Client: The target is an isochorismatase-like domain-containing protein from Halomonadaceae.

Target sequence: MSATALLLIDAQNSFTARDYWQAERYQAFVPPLRRLIDAAHAAAMPLVRILHAEPGGGTPFDPALGLVTPLLEFTDRAAVTFTKRVHNAFTDTGLEAWLREHGIRRVVICGIRTEQCCETTARMTPRPGGRDGVTFSARCGSS

Starting nanobody, numbered sequentially: DVQLVESGGGLVQPGGSLRLSCAASESSFSLYLMAWYRQGPGEQRELVAVINSFGGTKYADSVKGRFTISRDNAKNMVYLLMSNLRPEDTAVYYCNRGGRSPWGQGTQVTVSS

A model of the two together, with the target as the first chain:
């Protein structure tokens, strides 16, 4: 297993139901995101899926409504799937522990959420067991 | 918001077929994921099927192979073709945009001998 993981954040059906959903921009992001995921598979990089849930709200992000599920274009098998309730993927998830347990020292962050969500997660990614900070590149589908 | 009106429900025997329709008041719904939900007596509303703006579909396990969701964006319509119906499919069926309030009145499907 690679020391680098691909974090796929918020690539879920819930966003397609929001007023701000931009189908043409999503269409333009599908090919490059597909290529990134395929390259990660080819490099034996584990795919870590992170979904966002807001239970009890009666919104598209309420798991009871069935849309906290992978976007139909990105249903790849993930090594692990976490569910978060805030922008930061590390908050109240097992993500940090999972990364350490599997010797992951770098993450590549991608998804269709706003740049703010991807940036927040990147800034809080755990440091590897050395002086160097986490080095990664991100491609967010939110713009 | 888009106004959504469900129709096509009725009484049908086990093994029968029924086609539900969902009419939208505005064409903008073609940009969104549309869903059919159902709610049986005393049960919570459950997702049955979704269709996204690219025509991708997903079904609840309980209806896979029996139900087909489709859309006609030129007519602002979403359909649910239900085949091989069973008594447990009895419910009020709702067309909705991803769980957004308000919900329509729904259309009753009753599968009974």
């Amino acid at each position: 297993m690679s020391a680098t993981a691909l974090l796929l954040i918020d690539a879920q059906n819930s966003f397609t139901a929001r007023d701000y959903w931009q189908a043409e921009r999503y269409q333009a992001f599908v090919p490059p995101l597909r290529r990134l995921i395929d390259a990660a598979h080819a490099a034996a990089m584990p795919l870590v899926r992170i979904l966002h849930a807001e239970p009890g709200g009666g919104t598209p992000f309420d798991p009871a409504l069935g849309l906290v599920t992978p976007l139909l274009e990105f249903t790849d098998r993930a090594a692990v799937t976490f569910t978060k309730r805030v922008h930061n993927a590390f908050t109240d998830t097992g993500l940090e522990a999972w990364l350490r347990e599997h010797g992951i020292r770098r993450v590549v962050i991608c998804g269709i959420r706003t740049e703010q969500c991807c940036e927040t997660t990147a800034r809080m990614t755990p440091r590897p067991g050395g002086r160097d900070g986490v080095t990664f590149s991100a491609r967010c589908g939110s713009s | 918001d888009v106004q959504l009106v469900e129709s096509g429900g009725g009484l049908v025997q086990p093994g029968g077929s029924l086609r539900l329709s969902c009419a939208a008041s505005e064409s903008s719904f073609s940009l969104y994921l549309m869903a059919w939900y159902r709610q049986g007596p005393g049960e919570q509303r459950e997702l049955v099927a979704v269709i996204n703006s690219f025509g991708g579909t997903k079904y609840a396990d309980s209806v896979k192979g029996r139900f087909t969701i489709s859309r006609d964006n030129a007519k602002n319509m979403v359909y649910l073709l239900m085949s091989n119906l069973r008594p447990e499919d009895t419910a009020v069926y709702y067309c909705n945009r991803g769980g957004r309030s308000p919900w329509g009145q729904g259309t009753q499907v009753t599968v009974s001998s």

Consultant: All structures and binding effects here are computed, and none has been tested experimentally.

Client: What does Y32Q/G99Y do to the nanobody?

Consultant: Y32 in CDR1 grazes target T16, R18 and D19, while G99 in CDR3 brushes target G58 and L65. The variant ranks far worse and cannot be placed reliably. Losing one ring or crowding in another could be responsible. The starting design remains the parent, the best so far and the base for further edits.

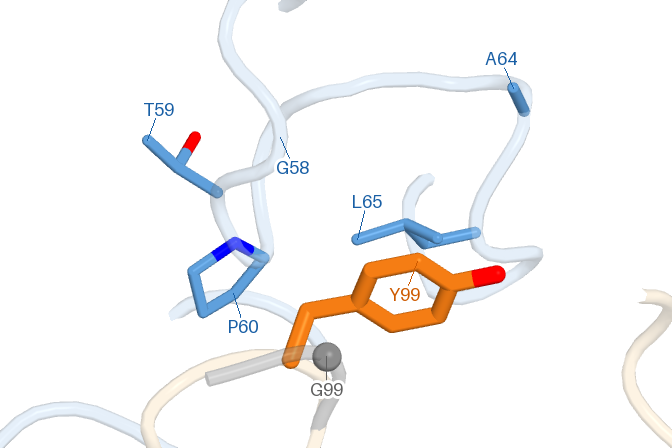
G99Y, laid onto the parent's pose near target G58, P60 and L65, with the old side chain gray, the new one orange and target residues blue. In every panel, a dashed line is a polar contact in that particular model; only those that persist from model to model count as bonds in the text.

Client: What about F54I in CDR2?

Consultant: F54 lies against target Y26, Q27 and E73. Predicted binding is weaker with the edit. Isoleucine reaches the same residues, so the contacts offer no explanation, though branching near the backbone may fit less well.

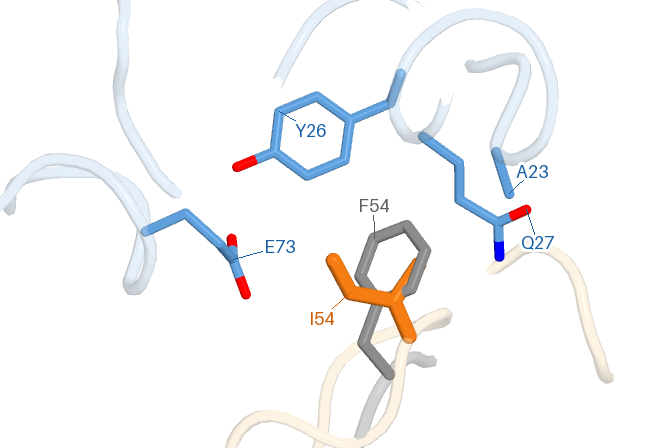
F54I beside target Y26, Q27 and E73.

Client: And F54S/G99A?

Consultant: This replaces the ring on target Y26, Q27 and E73, and the glycine near target L65. The calculation strongly disfavors it and finds no dependable pose. Serine may be too small and polar to cover that patch, but its effect cannot be separated from the alanine's.

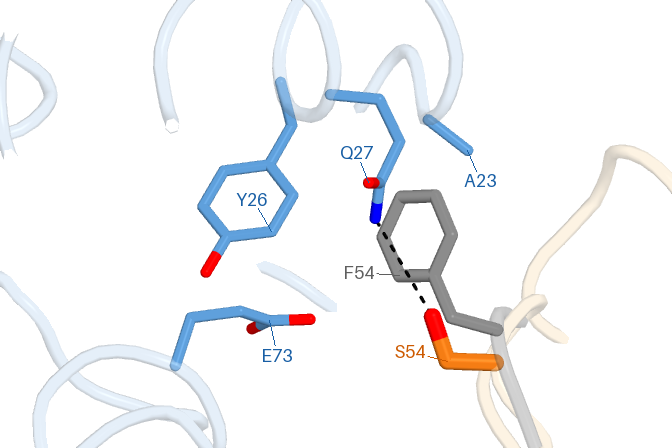
F54S near target Y26, Q27 and E73.

Client: How does Y32T/F54E fare?

Consultant: Y32 skirts target T16, R18 and D19, and F54 covers target Y26, Q27 and E73. The pair is predicted to be very damaging, leaving the pose uncertain. Both rings are gone, and the glutamate may also repel target E73.

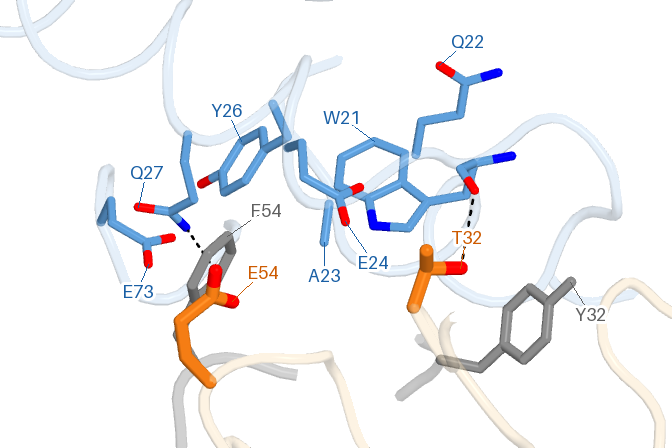
Y32T/F54E with target W21, Y26, Q27 and E73.

Client: Suppose the edits are F54L/G99A?

Consultant: Again, F54 meets target Y26, Q27 and E73, and G99 lightly touches target G58 and L65. The pair is predicted to be tolerated, ranking about level with the parent, which stays. L54 keeps the ring's partners and A99 meets target L65. Binder R100 gains contact with target A17 and P60, while binder R97 loses a hydrogen bond to the backbone of target R18. Since alanine is accommodated here, serine was probably the trouble in F54S/G99A.

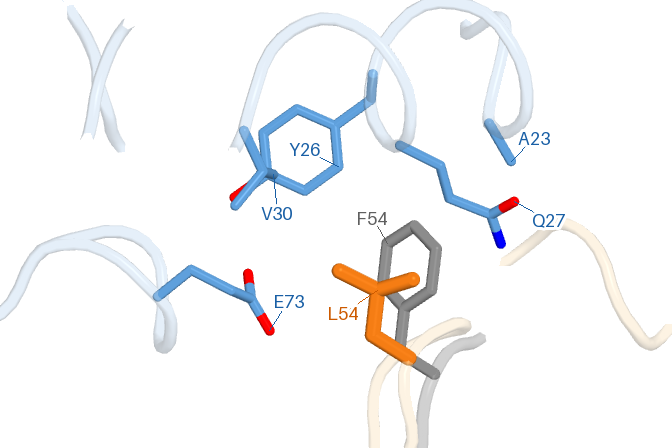
F54L beside target Y26, Q27, V30 and E73.

Client: What happens with R97I/G98A in CDR3?

Consultant: R97 hydrogen-bonds to the backbone of target A17 and R18 and forms a salt bridge with target D19. G98 sits loosely by target A17, P60 and L67. Predicted binding is much weaker, with no trustworthy pose. Isoleucine cannot supply arginine's polar interactions, and the added methyl may also crowd the loop.

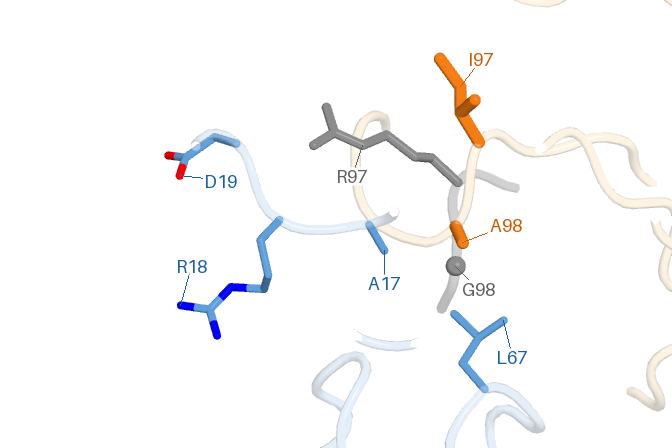
R97I/G98A near target A17, R18, D19 and L67.

Client: What is the prediction for L31K/G56R?

Consultant: L31 in CDR1 only brushes target W21 and A23, as G56 in CDR2 does target L72. The pair is computed to be favorable and becomes the parent. K31 rests on target A23 and forms a salt bridge with target E24. R56 lies along target L72 and E73, pairing with the latter's charge. Binder R97 loses its bond to the backbone of target R18. Matching acidic residues with positive charges plausibly helps, though neither edit can claim the gain alone.

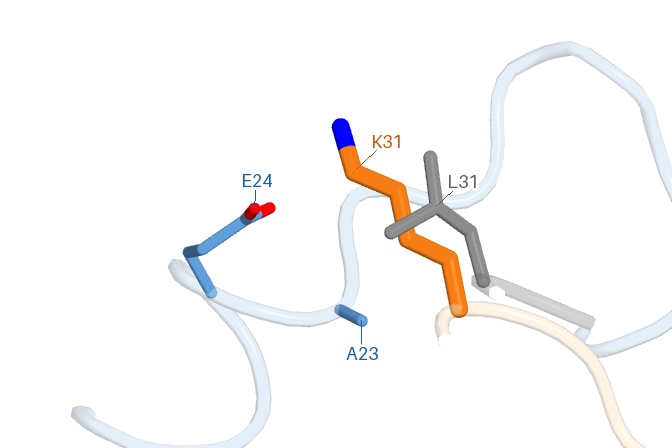
L31K beside target A23 and E24.

Client: On that parent, what about N52E/R56T?

Consultant: Both CDR2 residues contact target L72 and engage target E73, N52 by a hydrogen bond and R56 by a salt bridge. This variant ranks far worse, and its placement is unreliable. Removing a positive charge and adding a negative one beside target E73 probably turns attraction into repulsion.

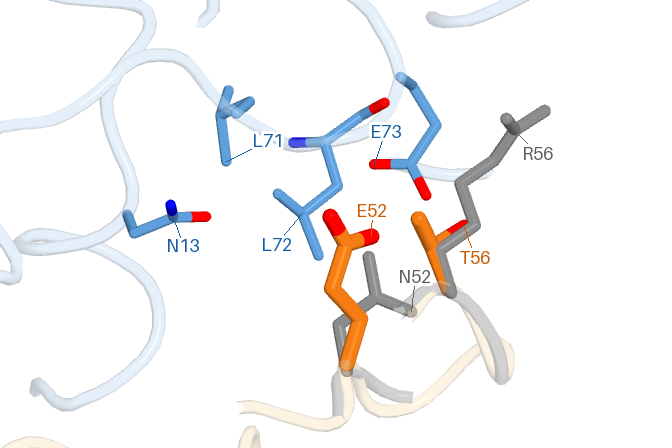
N52E/R56T, laid onto the parent's pose near target L72 and E73.

Client: How about F54L/R100H?

Consultant: F54 sits against target Y26, Q27 and E73, and R100 in CDR3 has a salt bridge to target D19. The calculation favors this variant, so it is the new parent. L54 keeps the same partners, while H100 only skims target A17, R18, D19 and P60. Binder Y32 now meets target A17, and binder L33 contacts target L67 and makes a backbone-to-backbone hydrogen bond with target T16. Binder K31 loses its salt bridge. Closer seating of CDR1 may outweigh the lost charge pairs, but which edit brings it about is unclear.

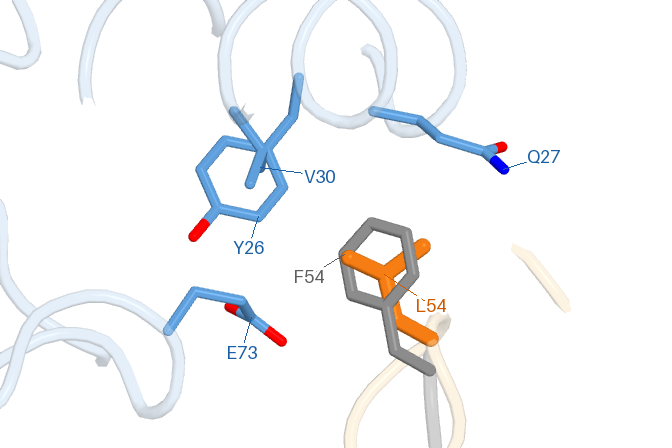
F54L against target Y26, Q27, V30 and E73.

Client: And G99A by itself?

Consultant: G99 has only glancing contact with target G58, T59, P60, L65 and L67. The edit is predicted to be advantageous and is carried forward. A99 nestles against target L65, and binder Y32 gains contact with target W21. The methyl probably fills a small hydrophobic gap and may steady the loop. The earlier F54L/G99A brought no net gain, so the benefit may depend on the surrounding residues.

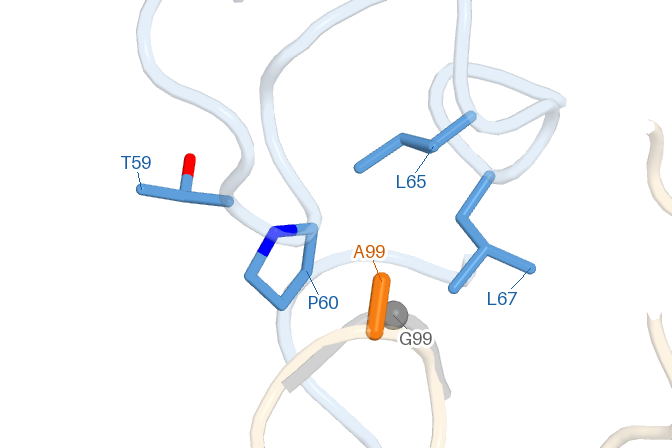
G99A near target T59, P60, L65 and L67.

Client: What does G98K/A99L give?

Consultant: G98 lies lightly against target A17, P60 and L67, and A99 touches target L65. The pair is computed to be highly unfavorable, and no convincing complex emerges. Two larger side chains may simply not fit where CDR3 approaches the target.

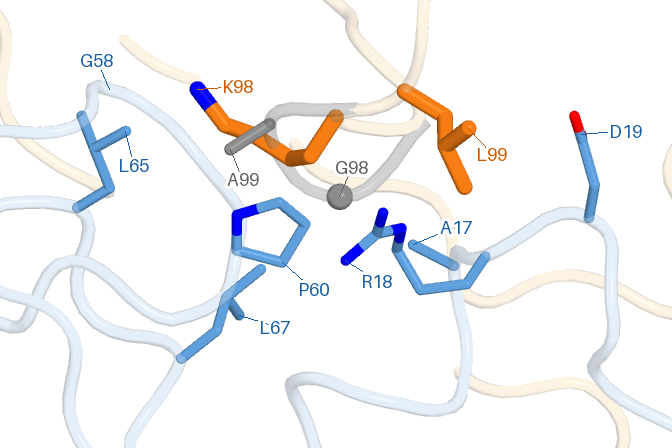
G98K/A99L, laid onto the parent's pose near target A17, P60, L65 and L67.

Client: What of Y32D/G98P?

Consultant: Y32 now spreads over target A17, R18, D19 and W21, while G98 grazes target A17, P60 and L67. Predicted binding is far weaker, with the pose in doubt. Aspartate gives up the ring and could repel target D19, and proline could distort CDR3.

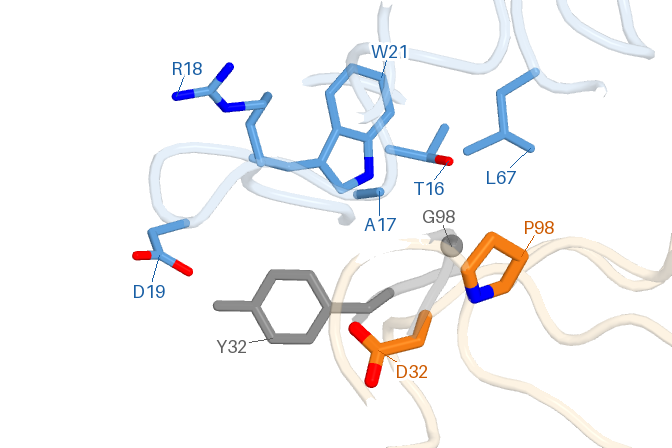
Y32D/G98P among target A17, R18, D19, W21 and L67.

Client: And Y32I/L33F, both in CDR1?

Consultant: Y32 covers target A17, R18, D19 and W21. L33 contacts target N13, T16 and L67 and shares a backbone hydrogen bond with T16. The variant is heavily disfavored by the calculation, which cannot settle on a pose. Isoleucine may not replace the ring's broad surface, and phenylalanine may overfill the leucine's space.

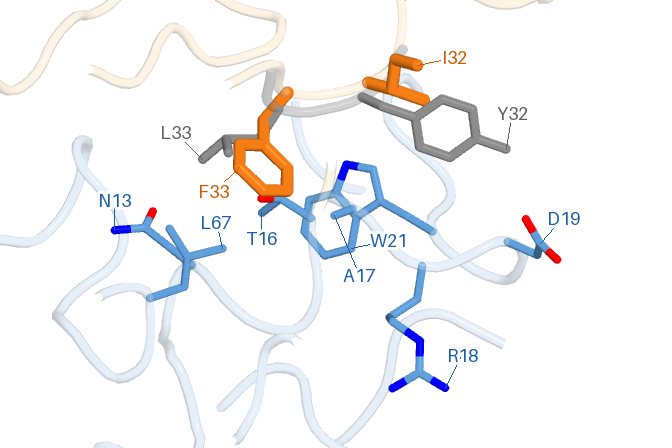
Y32I/L33F, laid onto the parent's pose near target N13, T16, W21 and L67.

Client: How does R97Y/A99R come out?

Consultant: R97 rests on target A17, hydrogen-bonds to its backbone and pairs with target D19, while A99 meets target L65. This ranks far below the parent. Y97 hardly reaches target A17, and R99 takes over both that contact and the salt bridge. Binder Y32 loses target A17 and W21, and binder L33 loses its backbone bond. Supplying the charge from another position apparently fails to preserve the surrounding fit.

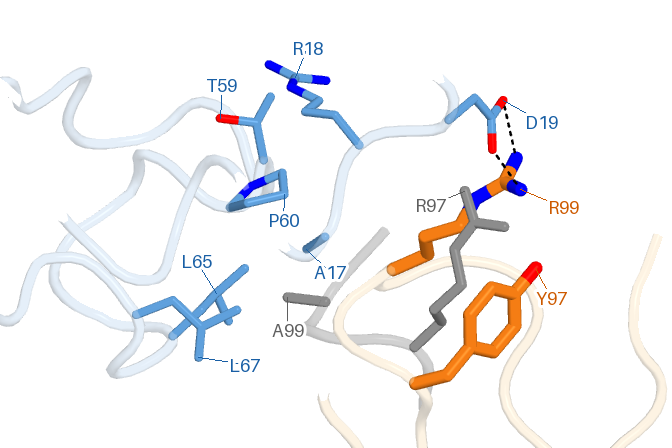
R97Y/A99R near target A17, D19, P60 and L65.

Client: What about Y32S/L54F?

Consultant: Y32 lies across target A17, R18, D19 and W21, and L54 against target Y26, Q27 and E73. The combination is computed to be unfavorable. F54 keeps those partners, but S32 only brushes target T16, and binder L33 loses its contacts with target T16 and L67, including the backbone bond. That suggests tyrosine helps seat CDR1, although restoring phenylalanine may contribute to the drop.

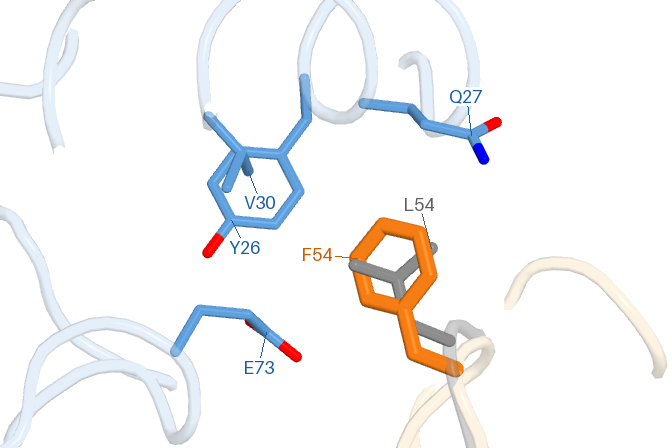
L54F beside target Y26, Q27, V30 and E73.

Client: And L54H alone?

Consultant: L54 contacts target Y26, Q27 and E73. The edit is predicted to be severely damaging. H54 touches target Q27 and hydrogen-bonds to it, but no longer covers target Y26 or E73. A new polar bond seems a poor trade for hydrophobic coverage here.

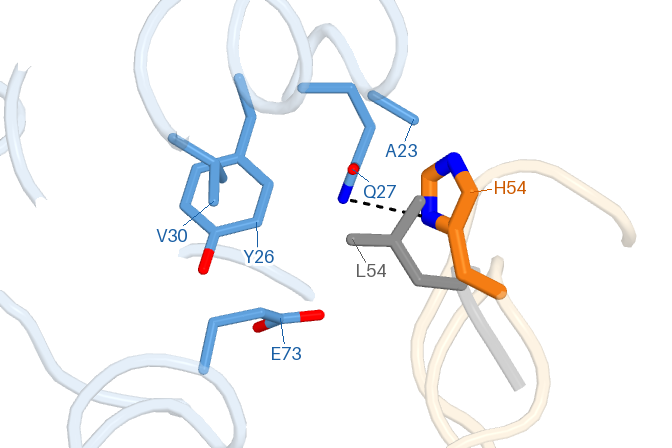
L54H near target Y26, Q27 and E73.

Client: What is expected from Y32K/G98H?

Consultant: Y32 rests on target A17, R18, D19 and W21, and G98 just reaches target A17, P60 and L67. Binding is predicted to be much weaker. K32 makes only faint contacts. H98 presses against target A17 and L67, and binder K31 regains its salt bridge to target E24. However, binder L33 loses target L67 and its bond to target T16, and binder R97 loses its bond to target A17. The added bulk, the missing tyrosine or both may unseat the loops.

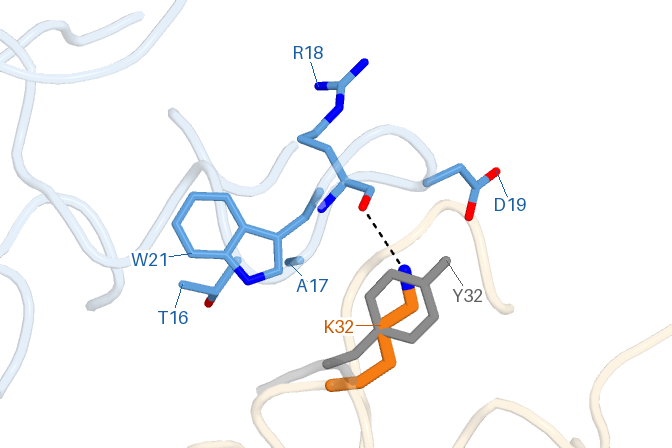
Y32K beside target T16, R18, D19 and W21.

Client: What happens with R56K/H100R?

Consultant: R56 contacts target L72 and forms a salt bridge with target E73. In this parent, H100 lies against target A17 and R18 and hydrogen-bonds to target R18 and D19. The variant ranks worse. K56 keeps target L72 but loses E73. R100 contacts target A17 and P60 and pairs with target D19, yet sits close to the positive target R18. Binder Y32 and R97 pack less closely with target A17, and binder L33 loses target L67. The lost bridge and the charge repulsion could each matter.

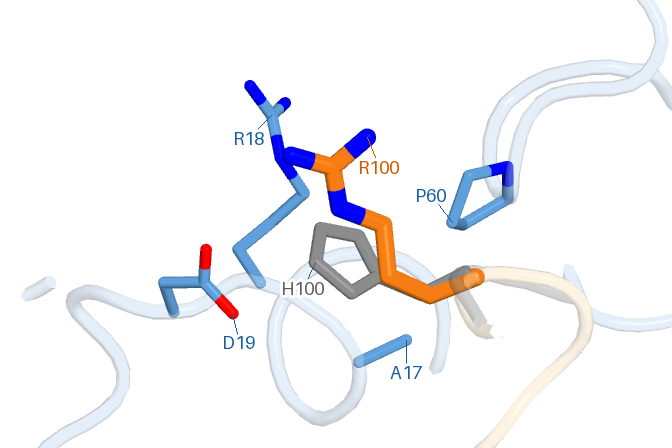
H100R among target A17, R18, D19 and P60.

Client: Which design is best overall?

Consultant: The one carrying L31K/F54L/G56R/G99A/R100H. It ranks far better than the start, and its interface is predicted with confidence.

Final sequence: DVQLVESGGGLVQPGGSLRLSCAASESSFSKYLMAWYRQGPGEQRELVAVINSLGRTKYADSVKGRFTISRDNAKNMVYLLMSNLRPEDTAVYYCNRGAHSPWGQGTQVTVSS

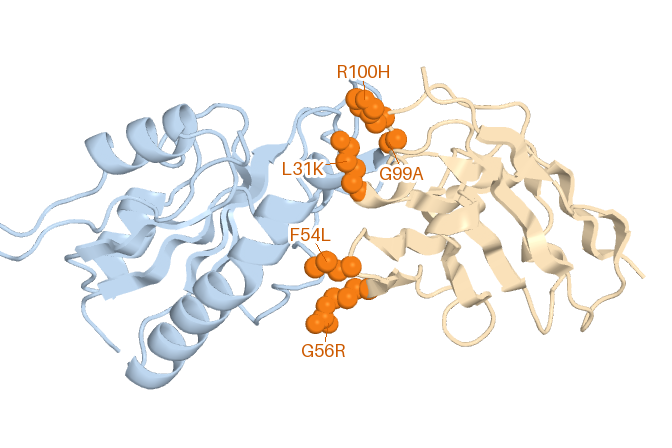
The final complex, with the target pale blue, the binder pale orange and side chains that differ from the start as orange spheres.

Client: So what does this target want from a binder?

Consultant: Around target T16 to W21, the predictions favor binder Y32 for broad aromatic contact, L33 for a snug fit and a backbone bond, R97 to pair with target D19, and H100 to hydrogen-bond without arginine's full charge beside target R18. They favor small residues in between, glycine at 98 and alanine at 99. In the models, the binder's framework residues Y37 and L47 also hold target L65 and G66.

Around target Y26, Q27, L72 and E73, they favor hydrophobic leucine or phenylalanine at binder 54, with N52 hydrogen-bonding to target E73, R56 pairing with it and K58 lying against target L72. Binder K31 is retained, but its salt bridge does not persist.

The calculations argue against polar residues or isoleucine at binder 54, acids near target D19 or E73, bulk at binder 98 and 99, and replacing binder Y32 or R97. Only G99A, F54I and L54H appear as single edits, so the other preferences are inferred from pairs or from modeled contacts.